# Shaping a nanobody against a DUF177 protein

The target is a DUF177 domain-containing protein from Hansschlegelia, or possibly one domain of it: MSDLPLSRPLQVSDVPAEGLEFEILPSEEERKALAAFNEDVISIESFAAKLHVTPLGRNGLRARGRLEAATTRSCSVTLEPFNENVAEDIDVRFVPGASPDDLRDDAPEPLEGGEVDLGVIVGEFFTLGLDPYPRKPGVVFDPPSDEAPESPFAVLKALAKDGSQRDS

The starting binder is a nanobody of 113 residues: EVQLVESGGGVVQPGGSLRLSCVASRITFKLGWMAWYRQTPGNQRDWLATIGLFGITDYADSVKGRFTVSRDNAKNTVYLQMNSLRPEDTALYYCRDRLRGYWGQGTLVTVSS

The two are predicted to dock like this:
């Protein structure tokens, strides 16, 4: 817990029936920690998340909202800095005793200790919104993929359409 | 369409170890809130472990102490270290992106003498 780049714990019991509105504005030190956690993030220039948190059943909660951040990234091709904006919608449900074996698309996440850390949620969605292969706009480098096209069958289908006698 | 790709499965003797890896089929897809599952013939997939982006983990009681989930965000890879393997650990192992619902095709682990 003490090693988290962003932490805003919330007790479920503190959430009234009408819900709570949160604005999370990471401090300069928290932005540095988030940037340092992500190797290709040089700095985070601005960061704001707005969350609406409502009760879910007796002892759970739902967090909905949006984050927006402006970052300086390191180009994976040229190593030059460039700007990238991150915008992510957040909608996560937490229920005590929720089973990880529940594979429905809308299955809630388990909740322990009657507490949800809104900072962890916001930080994770920020990280998900980062391009894992950042490239400065206008830089074109398409390295050969070590992976085949998304499906081997797509490659085979394309070859069949080209008249079958060609090697690709 | 994004697919997750597991690797590292194989045949190992009881008491042995294996490390599984999970990556995305597209280089631009960042792995999120990730979990490992396994499946034996005739049964549903069983959850084993979960790891958040910042390294918060959770484990099923059946593997706690023997399996360790980890991640390397710079390599965009999630791992499952399996130690003290037993014949009942024989299964097809899958990774899953919990938030977006994507699955891998699985990697087979066989524990036999």
């Amino acid at each position: 817990m003490s090693d988290l780049p962003l932490s805003r714990p919330l007790q479920v019991s503190d959430v009234p029936a009408e819900g709570l509105e949160f604005e999370i504005l990471p401090s300069e030190e928290e932005r540095k920690a988030l940037a340092a956690f992500n190797e290709d993030v040089i700095s985070i220039e601005s960061f704001a998340a707005k969350l609406h948190v409502t009760p879910l059943g007796r002892n759970g909660l739902r967090a909905r909202g949006r984050l927006e951040a402006a970052t300086t990234r390191s180009c994976s091709v040229t190593l030059e800095p460039f700007n990238e904006n991150v915008a992510e919608d957040i909608d996560v449900r937490f229920v005590p005793g929720a089973s990880p074996d529940d594979l429905r698309d809308d299955a809630p996440e388990p909740l322990e200790g009657g507490e949800v850390d809104l900072g962890v949620i916001v930080g994770e969605f920020f990280t998900l919104g980062l391009d894992p292969y950042p490239r400065k706009p206008g830089v074109v480098f398409d390295p050969p993929s070590d992976e085949a096209p998304e499906s081997p069958f797509a490659v085979l289908k394309a070859l069949a359409k080209d008249g079958s006698q060609r090697d690709s | 369409e994004v697919q997750l790709v597991e690797s590292g499965g194989g045949v190992v003797q009881p008491g042995g170890s294996l490390r599984l890896s999970c990556v995305a089929s597209r280089i631009t897809f960042k792995l999120g809130w990730m979990a490992w599952y396994r499946q034996t013939p005739g049964n549903q997939r069983d959850w084993l472990a979960t790891i958040g982006l910042f390294g918060i983990t959770d484990y099923a009681d059946s593997v706690k102490g023997r399996f360790t989930v980890s991640r390397d965000n710079a390599k965009n890879t999630v791992y499952l270290q399996m130690n003290s393997l037993r014949p009942e650990d024989t299964a097809l192992y899958y990774c899953r992106d919990r938030l977006r619902g994507y699955w891998g095709q699985g990697t087979l682990v066989t524990v036999s003498s």

The site combines target helices bearing Phe37, Glu124, Phe125 and Thr127 with loops bearing Pro100, Leu103 and Glu109. The binder's CDR2 lies against the helices, while its framework meets the loop around Pro100. Numbering is sequential along each chain, not an antibody scheme.

All structures and outcomes here are computed predictions, and real binding may differ. Each candidate is compared with the parent sequence, the best design up to that point.

## F54Y

In CDR2, the binder's Phe54 rests against target Pro5, Phe37, Gly123 and Glu124. What does adding a hydroxyl do?

Predicted binding is about the same, so the parent sequence stays. Tyrosine keeps those contacts and hydrogen-bonds to Thr127 and the Gly123 backbone as the pose shifts. The new bonds may only repay the cost of taking the hydroxyl out of water.

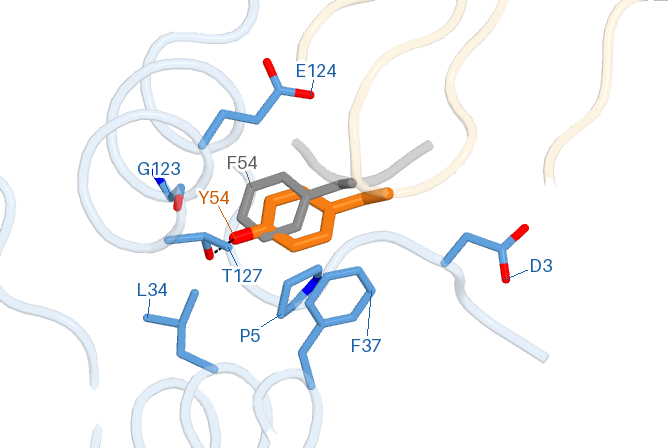
F54Y near target Phe37, Gly123 and Thr127, with the old side chain gray, the new one orange and target residues blue. Dashes in these pictures mark polar contacts in a single prediction; the discussion ignores those that don't recur across predictions.

## L31Y

Leu31 in CDR1 only grazes target Leu128. How does a larger, aromatic residue fare?

This candidate is expected to be a weaker binder. It has no reliable placement on the target, so crowding by the ring is only a guess.

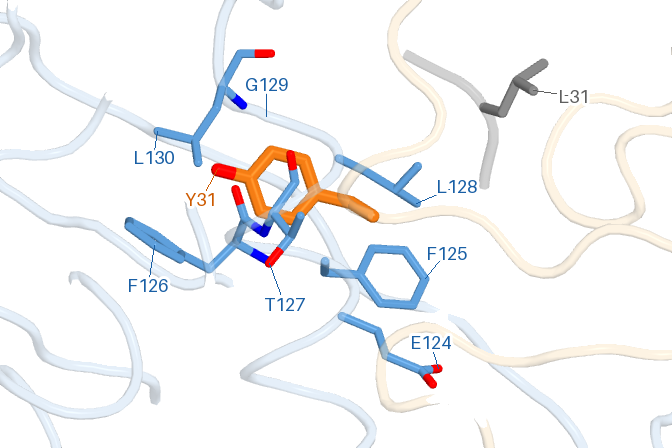
L31Y laid onto the earlier design's pose, near target Thr127 and Leu128.

## I56V + R96M

Ile56 in CDR2 leans on target Leu4, and Arg96 in CDR3 brushes target Asp102, Leu103 and Arg104. What follows from trimming one and neutralizing the other?

Expected binding is essentially unchanged, and neither change is kept. The docking is uncertain, and both changes could be harmless or could cancel out.

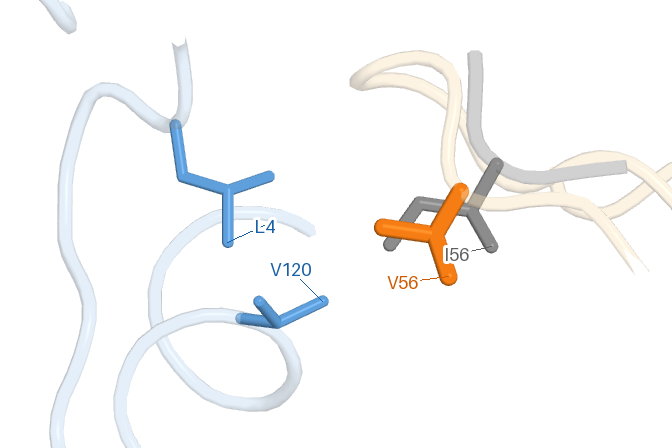
I56V beside target Leu4 and Val120.

## R98H

Arg98 in CDR3 forms a salt bridge with target Glu109. Can histidine stand in?

A weaker binder is expected. No dependable pose emerges, but histidine is shorter and mostly uncharged, so it probably cannot sustain the bridge.

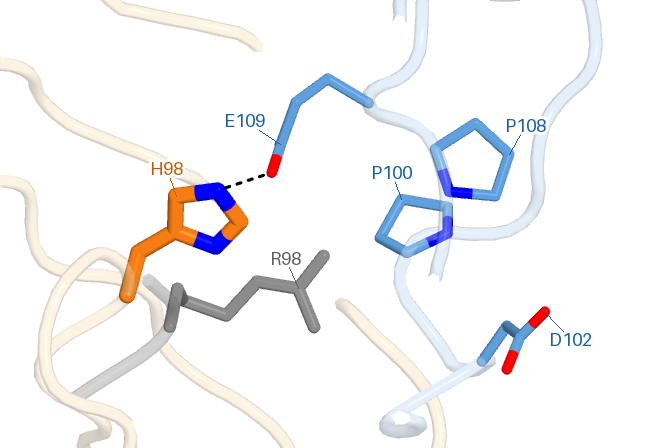
R98H near target Pro100 and Glu109.

## K30N + I56V

Lys30 in CDR1 lies against target Thr127, and Ile56 against target Leu4. What happens when both are shortened?

The pair is expected to give a stronger binder and becomes the parent sequence. The pose shifts, leaving Asn30 lightly touching target Asn38, Thr127 and Leu130, and Val56 without a lasting partner. The binder's Leu53 also stops packing against target Glu124. These contacts do not explain the gain, and neither change is tested alone.

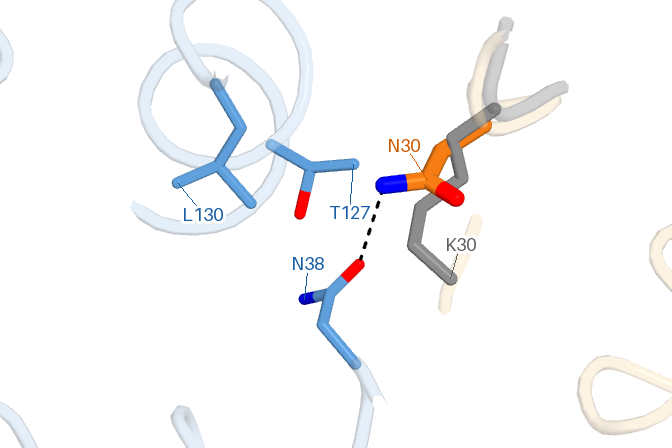
K30N near target Asn38, Thr127 and Leu130, with the old binder laid onto the new pose.

## T28D

Thr28 in CDR1 just reaches target Pro132. How is a negative charge received here?

The candidate is expected to be a much weaker binder. Its position on the target is unresolved. Aspartate may be unwelcome on this acidic protein, or may alter the shape of CDR1.

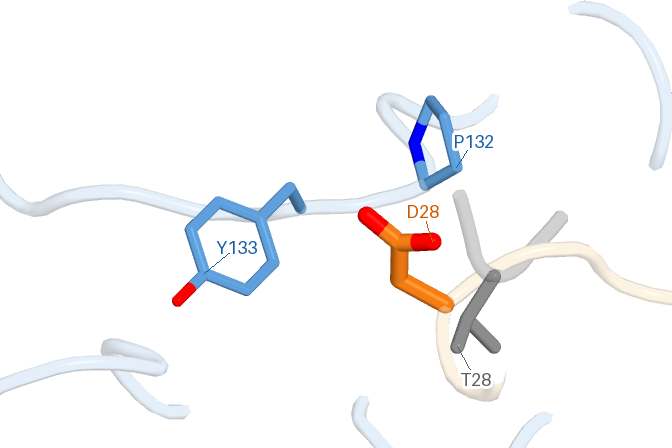
T28D beside target Pro132 and Tyr133.

## G32L

Gly32 in CDR1 makes faint contact with target Glu124. What does giving it a side chain do?

Predicted binding falls steeply with leucine, and no trustworthy pose is found. The loop may need glycine's small size or its freedom of backbone angles.

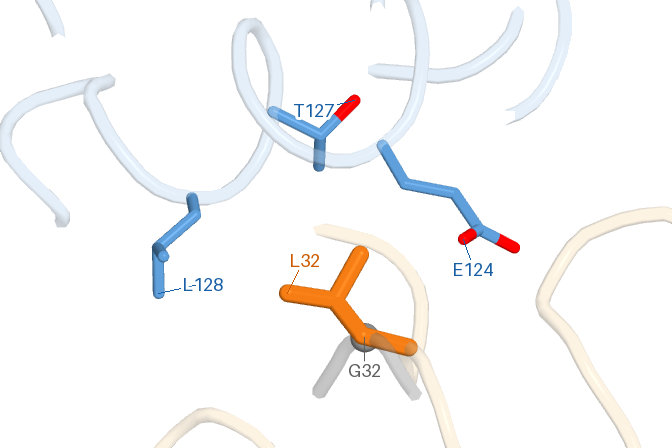
G32L near target Glu124, Thr127 and Leu128.

## N30G

The binder's Asn30 skims target Asn38, Thr127 and Leu130. Does so light a contact need a side chain?

With glycine, a far weaker binder is expected. The complex is too uncertain to read, but losing the amide or loosening the loop could be responsible.

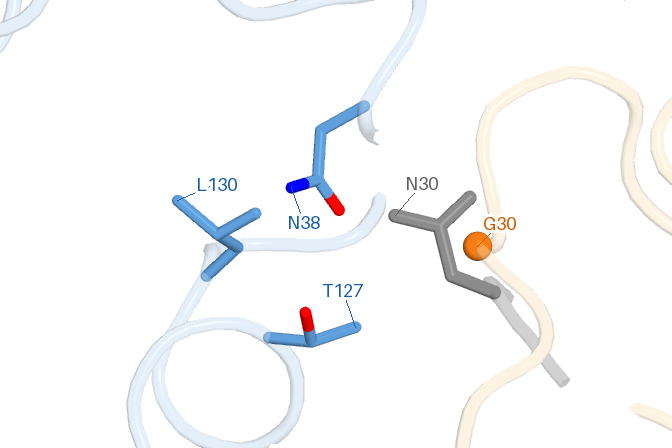
N30G near target Asn38, Thr127 and Leu130.

## N30L

Leucine is close to asparagine in shape but nonpolar. Can it take over Asn30's light contacts with target Asn38, Thr127 and Leu130?

It too is expected to be a weaker binder, though by less than glycine, and again the docking is doubtful. The two results suggest that both the bulk and the polar end of asparagine contribute.

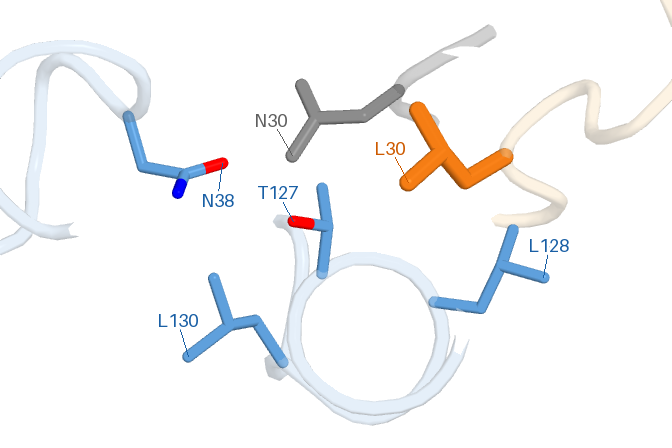
N30L near target Asn38, Thr127, Leu128 and Leu130.

## F29V

Phe29 in CDR1 has only glancing contact with target Pro132. What if valine replaces the ring?

The prediction is a weaker binder, without a settled pose. Phenylalanine here often packs into a nanobody's own core, so valine may leave the loop less well supported.

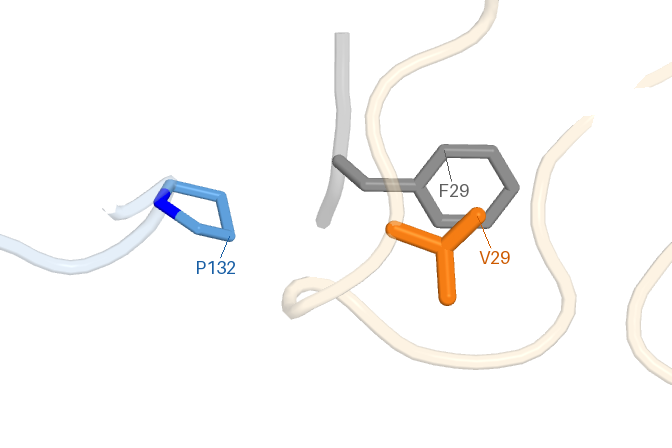
F29V beside target Pro132.

## T28D + V56I

Thr28 grazes target Pro132, while Val56 has no regular partner. How does aspartate at 28 fare with isoleucine restored at 56?

This candidate is expected to be a much weaker binder and cannot be placed reliably. T28D alone does likewise, so it could account for the loss, and little is learned about position 56.

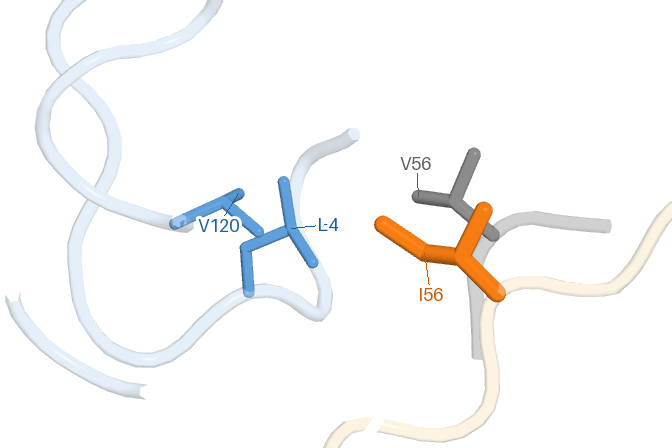
V56I beside target Leu4 and Val120.

## N30G + R98Y

Asn30 brushes target Asn38, Thr127 and Leu130, and Arg98 pairs with target Glu109. What do glycine and tyrosine do in their places?

Expected binding drops sharply, and the pose is uncertain. Tyrosine cannot form a salt bridge, but N30G is already very costly alone, so the ring's share is unknown.

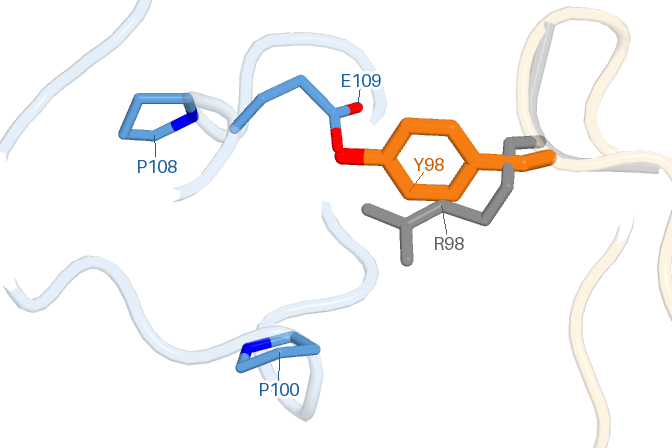
R98Y laid onto the earlier design's pose, near target Pro100, Pro108 and Glu109.

## G52Y

Gly52 in CDR2 scarcely meets target Glu124. What comes of putting a large ring here?

The result is expected to be a much stronger binder, and it becomes the parent sequence. Tyr52 lies against target Glu109 and hydrogen-bonds to it. As the pose shifts, the binder's Asn30 gains hydrogen bonds to the backbone of target Thr127 and Leu130. Its Trp33 picks up target Val92 while giving up packing and a backbone hydrogen bond with Glu124.

Tyrosine probably fills unused space and offers the carboxylate a donor, with the resettled interface adding to the gain.

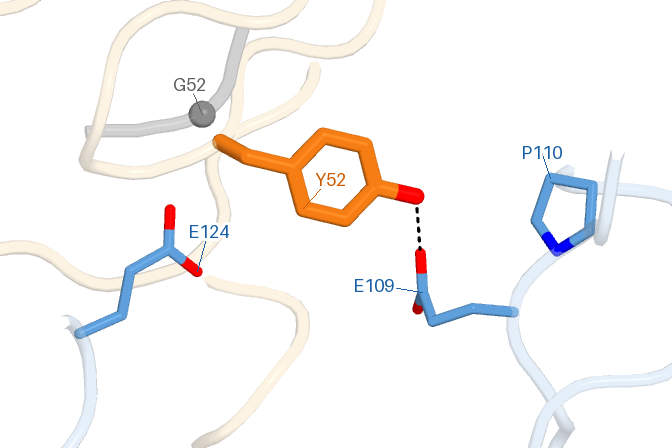
G52Y near target Glu109, Pro110 and Glu124.

## L31I

The binder's Leu31 is at the fringe of target Leu128. Does swapping it for its isomer matter?

A far weaker binder is expected. Ile31 holds no consistent target contact, but so small a loss hardly explains the result. Branching next to the backbone may distort CDR1, and the earlier tyrosine result also fits a need for leucine's particular shape.

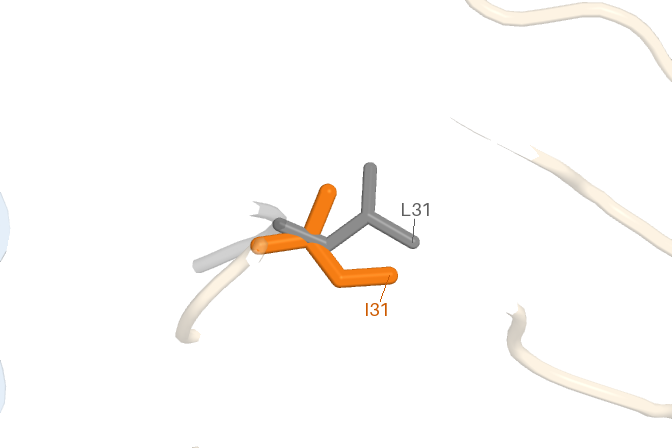
L31I, with the old binder laid onto the new pose and no target residue close enough to draw.

## D58N

Asp58 in CDR2 sits near target Glu112, another negative charge. What does neutralizing it do?

The candidate is expected to be a weaker binder. Asn58 lightly touches target Pro110 and Glu112, and the like-charge pairing is gone, so the contacts leave the loss unexplained.

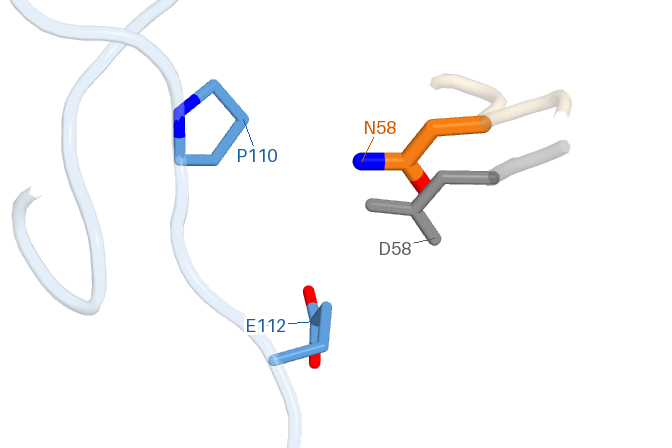
D58N beside target Pro110 and Glu112.

## F54T

The binder's Phe54 now nestles among target Leu4, Pro5, Phe37, Val120, Gly123 and Glu124, with a backbone hydrogen bond to Glu124. Can a small polar residue serve?

Threonine is expected to make a much weaker binder. It retains only Leu4 and Pro5, while the binder's Trp33 trades packing on target Phe125 for Glu124. Since tyrosine was tolerated earlier, this largely nonpolar pocket seems to need a ring's bulk.

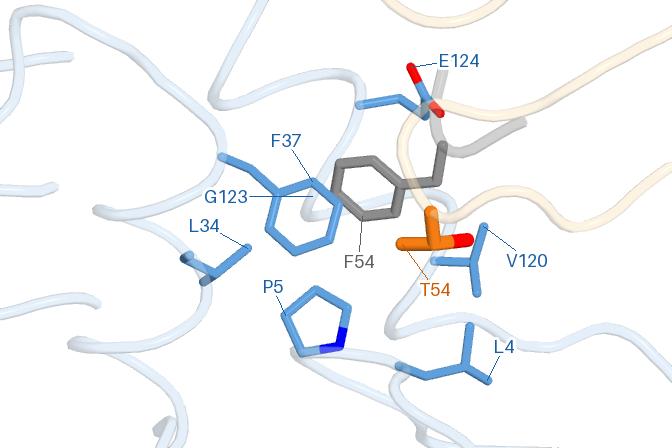
F54T among target Leu4, Pro5, Phe37, Val120 and Glu124.

## T28V + F29M

Thr28 and Phe29 in CDR1 both graze target Pro132. How do valine and methionine compare?

Together they are expected to give a far weaker binder. Both still brush Pro132, so the contacts offer no explanation. A disturbed loop is plausible, but the two effects cannot be separated.

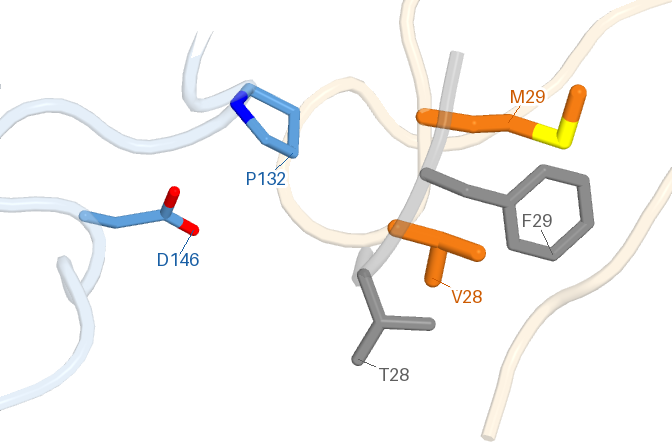
T28V + F29M near target Pro132 and Asp146.

## What this target wants

The best design carries K30N, G52Y and I56V: EVQLVESGGGVVQPGGSLRLSCVASRITFNLGWMAWYRQTPGNQRDWLATIYLFGVTDYADSVKGRFTVSRDNAKNTVYLQMNSLRPEDTALYYCRDRLRGYWGQGTLVTVSS

It is expected to be a much stronger binder than the starting nanobody, and its interface is modelled with confidence.

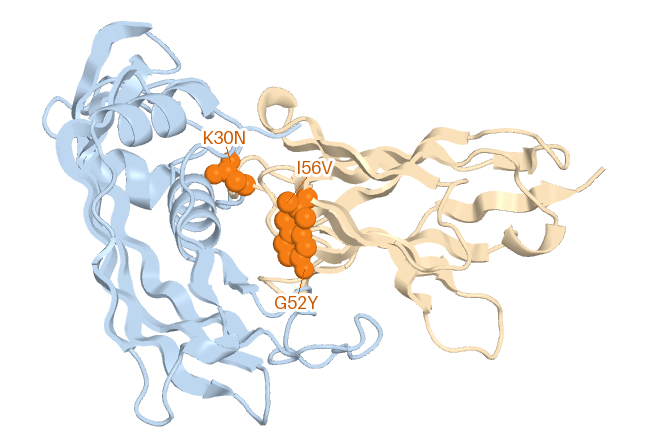
The whole final complex, target pale blue and binder pale orange, with side chains that differ from the start as orange spheres.

The predictions favor an aromatic ring at binder position 54, filling the pocket around target Pro5, Phe37 and Val120. They favor tyrosine at 52 and arginine at 98, both engaging target Glu109, and asparagine at 30, bonding to the backbone of target Thr127 and Leu130. Valine is acceptable at 56.

Other binder residues contribute in the model but were never varied. Trp33 covers target Val92, Phe94 and Phe125, Leu53 and Leu99 pack against the helical surface, and Tyr37, Trp47 and Trp103 hold the loop from Pro100 to Leu103.

The predictions argue against shrinking Phe54, replacing Arg98 with histidine, putting glycine or leucine at 30, or turning Asp58 into asparagine. They also favor leaving the binder's Thr28, Phe29, Leu31 and Gly32 in place: these CDR1 residues make little contact with the target, yet every candidate that changes them is expected to bind more weakly.